How does a binder hold on to a surface where greasy side chains sit right beside charged ones? Nonpolar groups favor being covered, while charges are costly to pull out of water without a partner. This site mixes both, across a helix, a loop and a short strand. It belongs to a RelE/ParE family toxin from a type II toxin-antitoxin system of Mycobacteriales, and our binder is a nanobody. Every structure and outcome here comes from a prediction model, and none has been measured in an experiment.

Here is the target: MPAELRKIVHRKLTYLEAATSLDALRVPPSNHLERLKGDLEGFYSIRVNSKYRIIFRWTDEGADNVDVVDYH

And here is the starting nanobody: QVQLVESGGGSVQAGGSLRLSCAASGTTSRIKSFGWFRQAPGKEREGVAALIVKTGITYYADSVKGRFTVSLDNAKNTVYLQMNSLKPEDTALYYCAASLILRLDGLRASKYDYWGQGTQVTVSA

Structure prediction before any mutation:
Amino acid sequence: MPAELRKIVHRKLTYLEAATSLDALRVPPSNHLERLKGDLEGFYSIRVNSKYRIIFRWTDEGADNVDVVDYH
Amino acid sequence: QVQLVESGGGSVQAGGSLRLSCAASGTTSRIKSFGWFRQAPGKEREGVAALIVKTGITYYADSVKGRFTVSLDNAKNTVYLQMNSLKPEDTALYYCAASLILRLDGLRASKYDYWGQGTQVTVSA
């Protein structure tokens, strides 16, 4: 993973870990918090850049099943 | 099923260095994260360092930042903890842990399913 992408991903994961609610992730708006459908039903995403997003499930204990995936 | 075996523990004087190893075996391709934990006598187990396999992103407890480095050799399925500038308060039994699901707050022990038996690190003044 390129060093610049890793820095962005690290920042977003830190933010995701600190979030106390799903709604908190709507700030900043650039996160583009989105509920996913189809094959990823039950997942949400926040944007990393034009190519990548972080996907996760949201539980009582916070984000779970976290992954970094491209927009496809 | 994953098995983890730690090694590299020992005795060292304050200011010294040690490198711990954790060899993973079994269904290692499914591992999403590794963590290093430690437990001193009379204290609760605490997270020391964590690594996310896919991204290479690492996390450290404040007490070890700048002194400890976690790294992964994918070819050997081995995670390392390089411990520099050791202090007597680093004396503990050190554990390696792994999870097949990436969960955040990787310095919390409840986020890991597989554990090694531990390796002792003793730092004398």

We number straight along each chain, without an antibody numbering scheme. The nanobody's CDR2 reaches the target's helix and strand, while CDR3 lies along the target's loop, from D64 to V66, and meets the helix at L16 and E17. Each round mutates the nanobody and compares it with the baseline, the best design so far.

We begin with Y59F in CDR2, where the tyrosine rests against the target's H10. The mutant comes out far behind in the prediction. The model cannot place it on the target with confidence, so no contacts explain why losing a hydroxyl costs so much here.

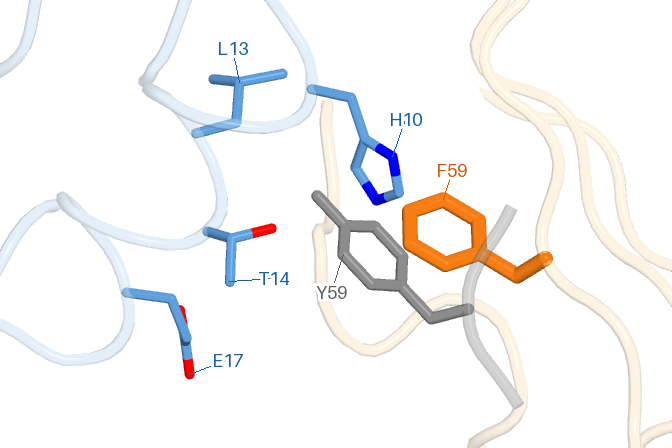
Y59F near the target's H10, L13, T14 and E17, with the old side chain gray, the new one orange and target residues blue. The close-ups each come from a single predicted structure, whose polar contacts are dashed; the text counts only contacts that most of the models share.

Round two is I101R in CDR3, replacing an isoleucine that touches the target's N65. This is computed to be strongly unfavorable, and no reliable complex emerges. The target's acidic D64 is nearby, but a long, charged side chain may fit poorly where a compact one sat.

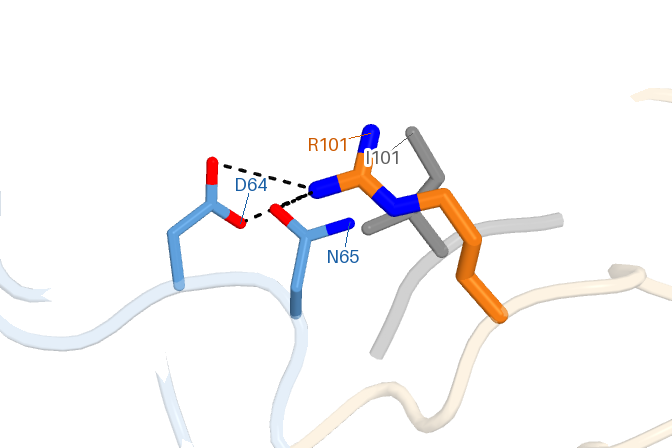
I101R with the target's D64 and N65.

Next comes I57L in CDR2. The isoleucine lies against R6, V9 and H10 on the target's helix. Leucine scores below the baseline, and its placement is uncertain. The two residues are isomers, so the position of the branch probably matters.

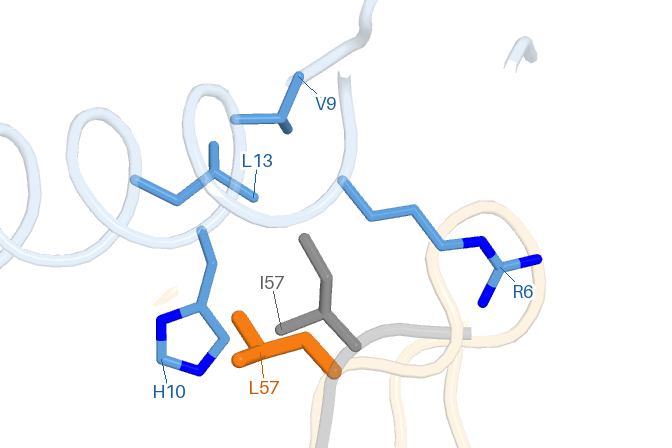
I57L beside the target's R6, V9, H10 and L13.

In round four, R103L replaces a CDR3 arginine that leans on the target's D64 and forms a salt bridge with it. The mutant is less likely to bind, by the model. Leucine finds no lasting partner. Although the binder's L104 now reaches the target's L13, its I101 loses the target's N65, and its L102 loses backbone hydrogen bonds to the target's N65 and V66. The salt bridge seems to hold this whole stretch in register.

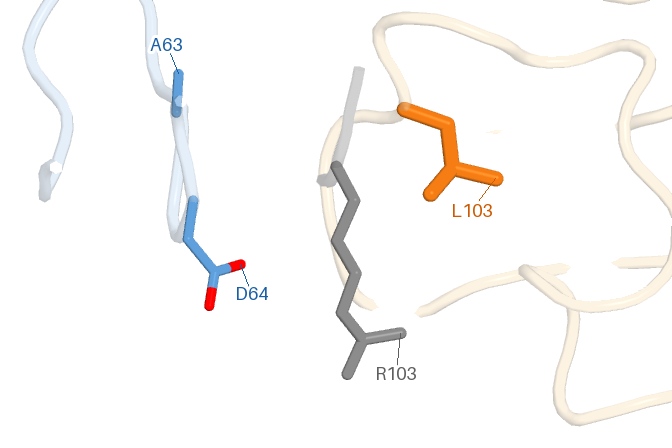
R103L with the target's A63 and D64.

Now take K54R in CDR2. The lysine makes a salt bridge to the target's D67 and a hydrogen bond to the backbone of its V68. The mutation is predicted to be very harmful, leaving no trustworthy pose. Since the charge is unchanged, the broad guanidinium group may be unable to meet both partners as lysine's small tip does.

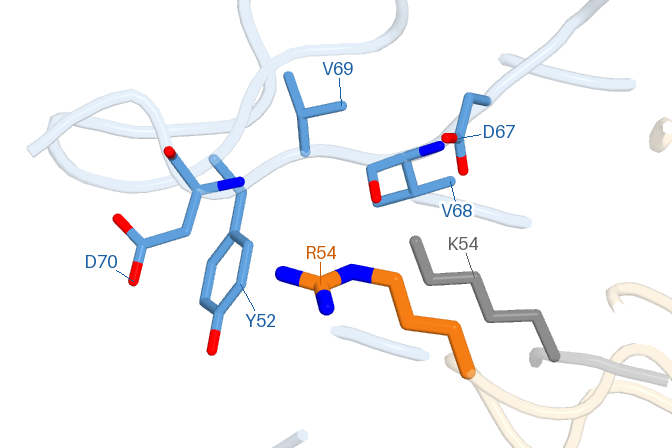
K54R among the target's Y52, D67, V68, V69 and D70.

Round six is D105P in CDR3. The aspartate touches the target's E17 and hydrogen-bonds to it through the backbone, putting like charges close together. Proline comes out ahead in the prediction and enters the baseline. It still touches E17, though the hydrogen bond is gone. Elsewhere, the binder's Y59 reaches the target's E17, L104 forms a backbone hydrogen bond with the target's A63, and K111 bonds to the backbone of the target's E61. Relief of repulsion and a stiffer loop could both contribute.

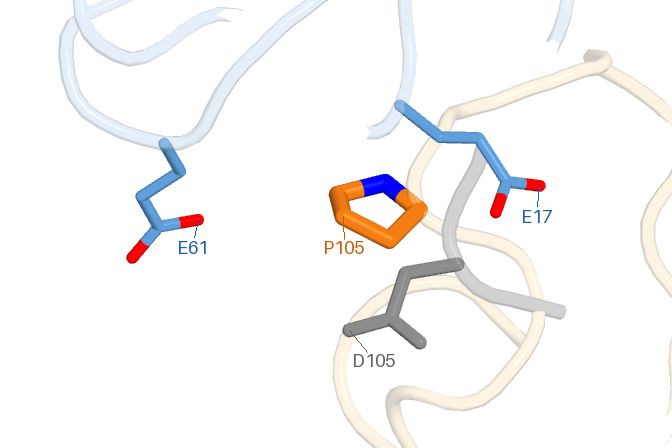
D105P with the target's E17 and E61.

Then we try L102P, also in CDR3. This leucine sits against the target's V66, and its backbone hydrogen-bonds to the backbones of N65 and V66. The mutant scores far below the baseline, with no dependable pose. Proline has no amide hydrogen and restricts the chain's angles, which likely disrupts that strand-like pairing.

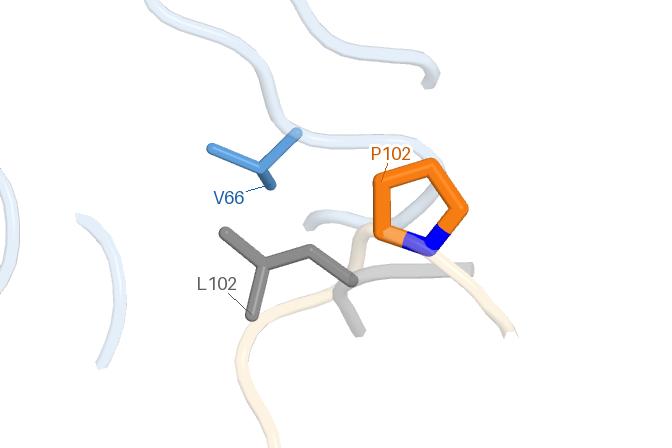
L102P next to the target's V66.

Round eight brings G106A, at a CDR3 glycine that only grazes the target's E17. The mutation is computed to be favorable, so the baseline now carries D105P/G106A. Alanine's backbone makes a hydrogen bond to E17. Its methyl group probably limits the loop's freedom and keeps the amide aimed at the carboxylate.

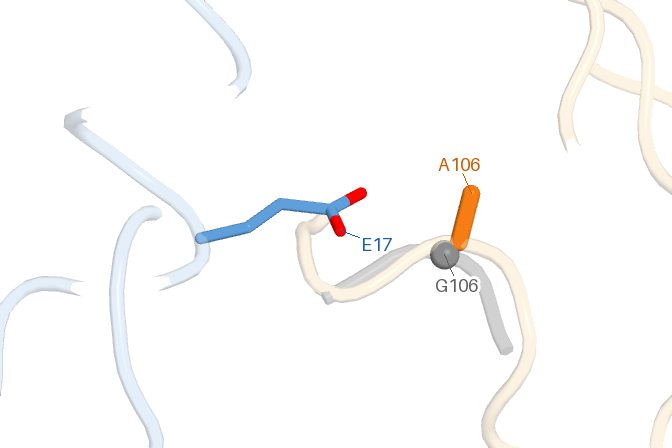
G106A next to the target's E17.

On this baseline we return to I57L, with isoleucine still against the target's R6, V9 and H10. Leucine comes out behind in the prediction. This time we can see it touching the target's H10 and L13, having left R6 and V9. Isoleucine's shape apparently covers this part of the helix better.

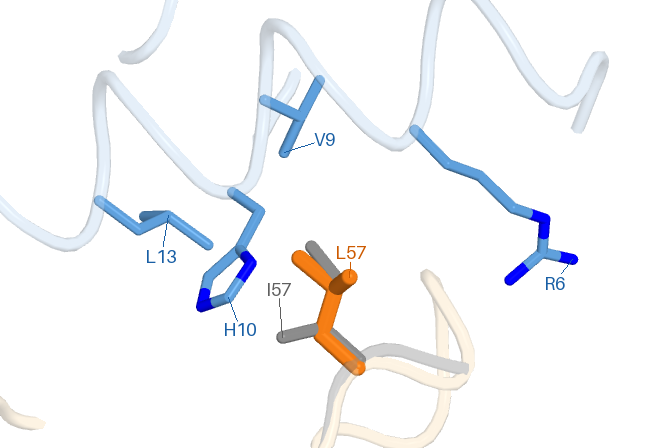
I57L on the updated baseline, with the target's R6, V9, H10 and L13.

Round ten is L102M, at the leucine that contacts the target's V66 and pairs with the backbone of N65 and V66. Methionine is predicted to be harmful. It keeps all those interactions and even reaches the target's L13, so the contacts do not explain the loss. Ordering a more flexible side chain may be the cost.

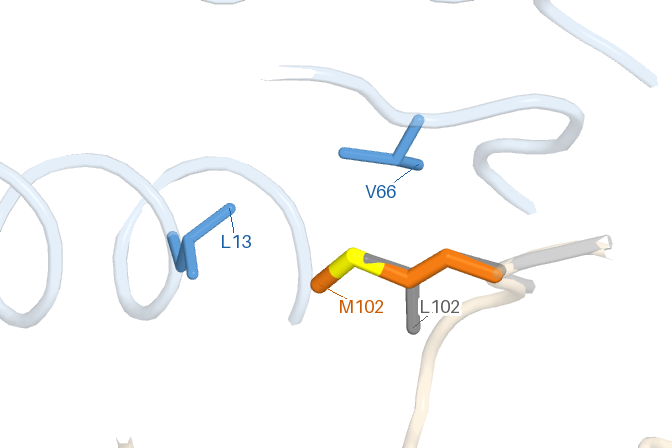
L102M with the target's L13 and V66.

With S110T we move to a CDR3 serine that has no consistent contact with the target. The mutant scores about level with the baseline, and we keep serine. Threonine finds no partner either, so its extra methyl presumably has little to affect.

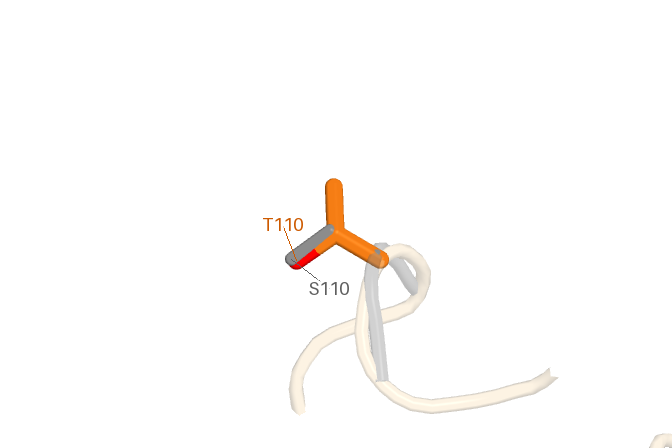
S110T, with no target residue close enough to draw.

Round twelve is L104R. This CDR3 leucine now nestles among the target's L13, L16, E17 and V66, with its backbone bonded to A63. The mutant is far less likely to bind, by the model, and cannot be placed reliably. Even with E17 close by, a bulky charge probably suits this largely nonpolar patch poorly.

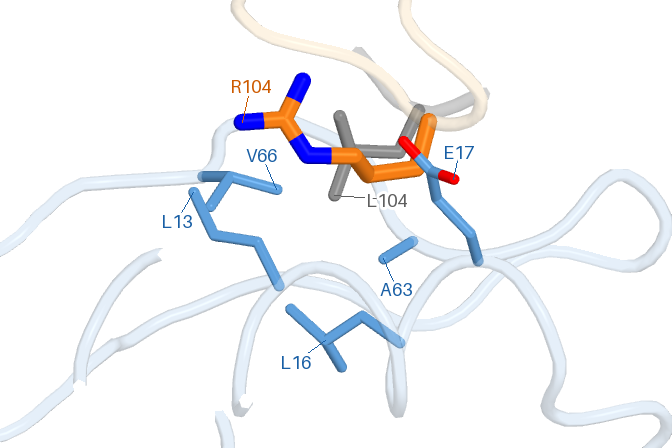
L104R amid the target's L13, L16, E17, A63 and V66.

We now revisit Y59F, with the tyrosine lying against the target's E17 instead of H10. The mutant scores above the baseline and replaces it. Phenylalanine touches the target's H10, L13 and E17, while the binder's I57 gains the target's L13 and the backbone of the binder's T58 bonds to the target's H10. Without the hydroxyl, the ring may settle closer to the helix. Since the same mutation fell far behind in round one, the benefit seems to depend on the altered CDR3, though we cannot say on which of its mutations.

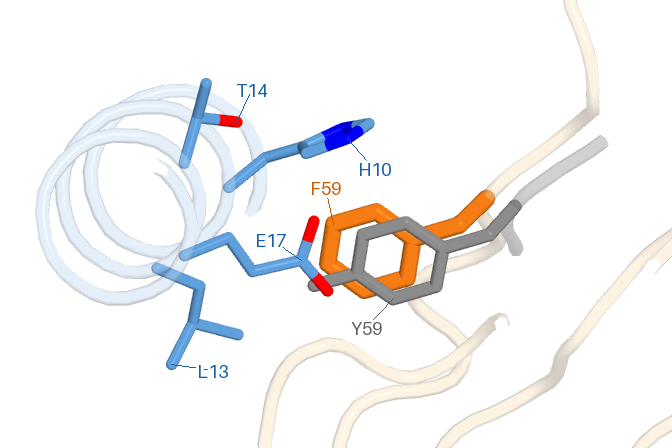
Y59F on the D105P/G106A baseline, with the target's H10, L13, T14 and E17.

Round fourteen is L104H. Here leucine touches the target's L13, L16, E17, A63 and V66 and has its backbone bond to A63. Histidine is computed to be highly unfavorable. It retains L13, V66 and the backbone bond, and it hydrogen-bonds to E17, but it loses L16, and the binder's F59 comes away from E17. The polar bond apparently cannot repay the poorer nonpolar fit.

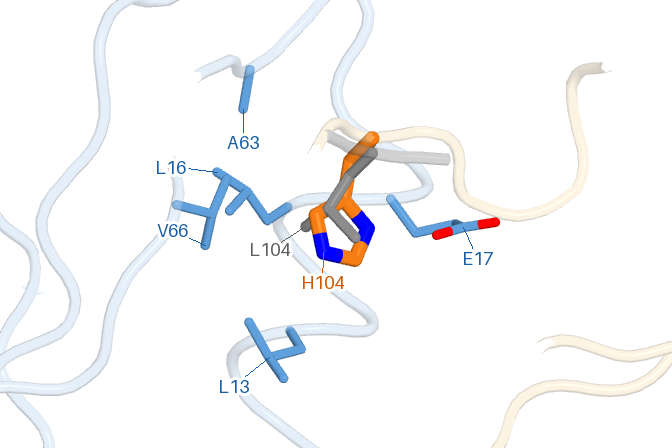
L104H amid the target's L13, L16, E17, A63 and V66.

In CDR2, T55V replaces a threonine that touches the target's M1 and has a backbone hydrogen bond with its R6. Valine is predicted to be harmless, scoring about the same, and threonine stays. The new residue touches the target's M1 and V68 but lacks the bond to R6, a trade that may roughly cancel.

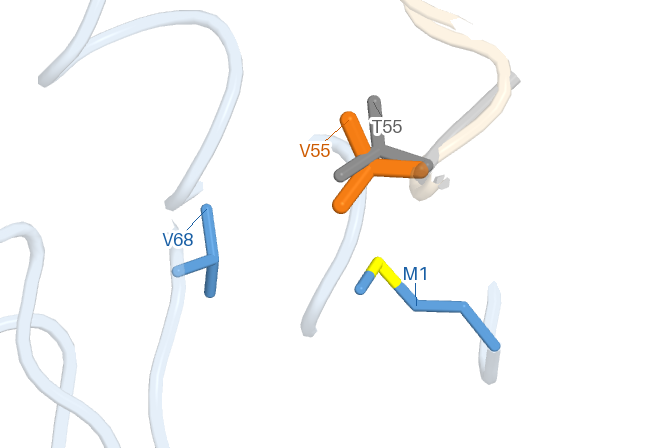
T55V with the target's M1 and V68.

Round sixteen is L104Q, again at the leucine surrounded by the target's L13, L16, E17, A63 and V66. It comes out far behind in the prediction. Glutamine keeps only the contact with E17 and the backbone bond to A63. Together with arginine and histidine, this suggests that the position needs a nonpolar side chain.

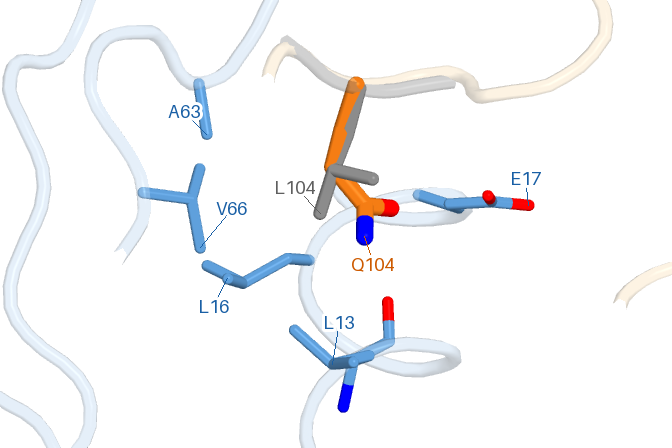
L104Q amid the target's L13, L16, E17, A63 and V66.

The best design overall is therefore Y59F/D105P/G106A. It scores far above the starting nanobody, and its interface is predicted with confidence.

Here is its sequence: QVQLVESGGGSVQAGGSLRLSCAASGTTSRIKSFGWFRQAPGKEREGVAALIVKTGITFYADSVKGRFTVSLDNAKNTVYLQMNSLKPEDTALYYCAASLILRLPALRASKYDYWGQGTQVTVSA

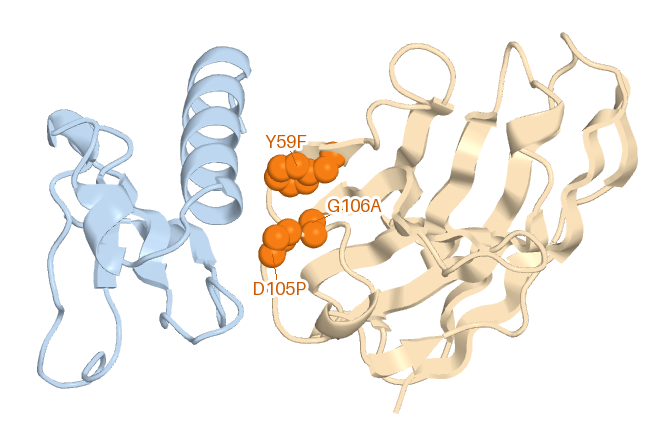
The final complex, with the target pale blue, the binder pale orange and the side chains that differ from the start as orange spheres.

So what does this target want? Along its helix, the predictions favor well-fitted nonpolar side chains from the binder: isoleucine at 57, leucine at 104 and, once CDR3 is adjusted, phenylalanine at 59. They favor lysine at 54 for the target's D67 and arginine at 103 for its D64. Against the target's N65 and V66, they favor keeping isoleucine at 101 and leucine at 102, with the backbone of 102 free to pair. Beside the target's E17, they favor proline at 105 and alanine at 106, which remove a like charge and offer a backbone hydrogen bond. Binder positions 55 and 110 tolerate the small changes tried.

By the same predictions, we should avoid polar or charged side chains at 104, proline at 102, arginine at 101 and aspartate at 105. Even conservative swaps at 54, 57 and 102 are computed to carry a cost, so this site seems to ask for the right shape as well as the right chemistry.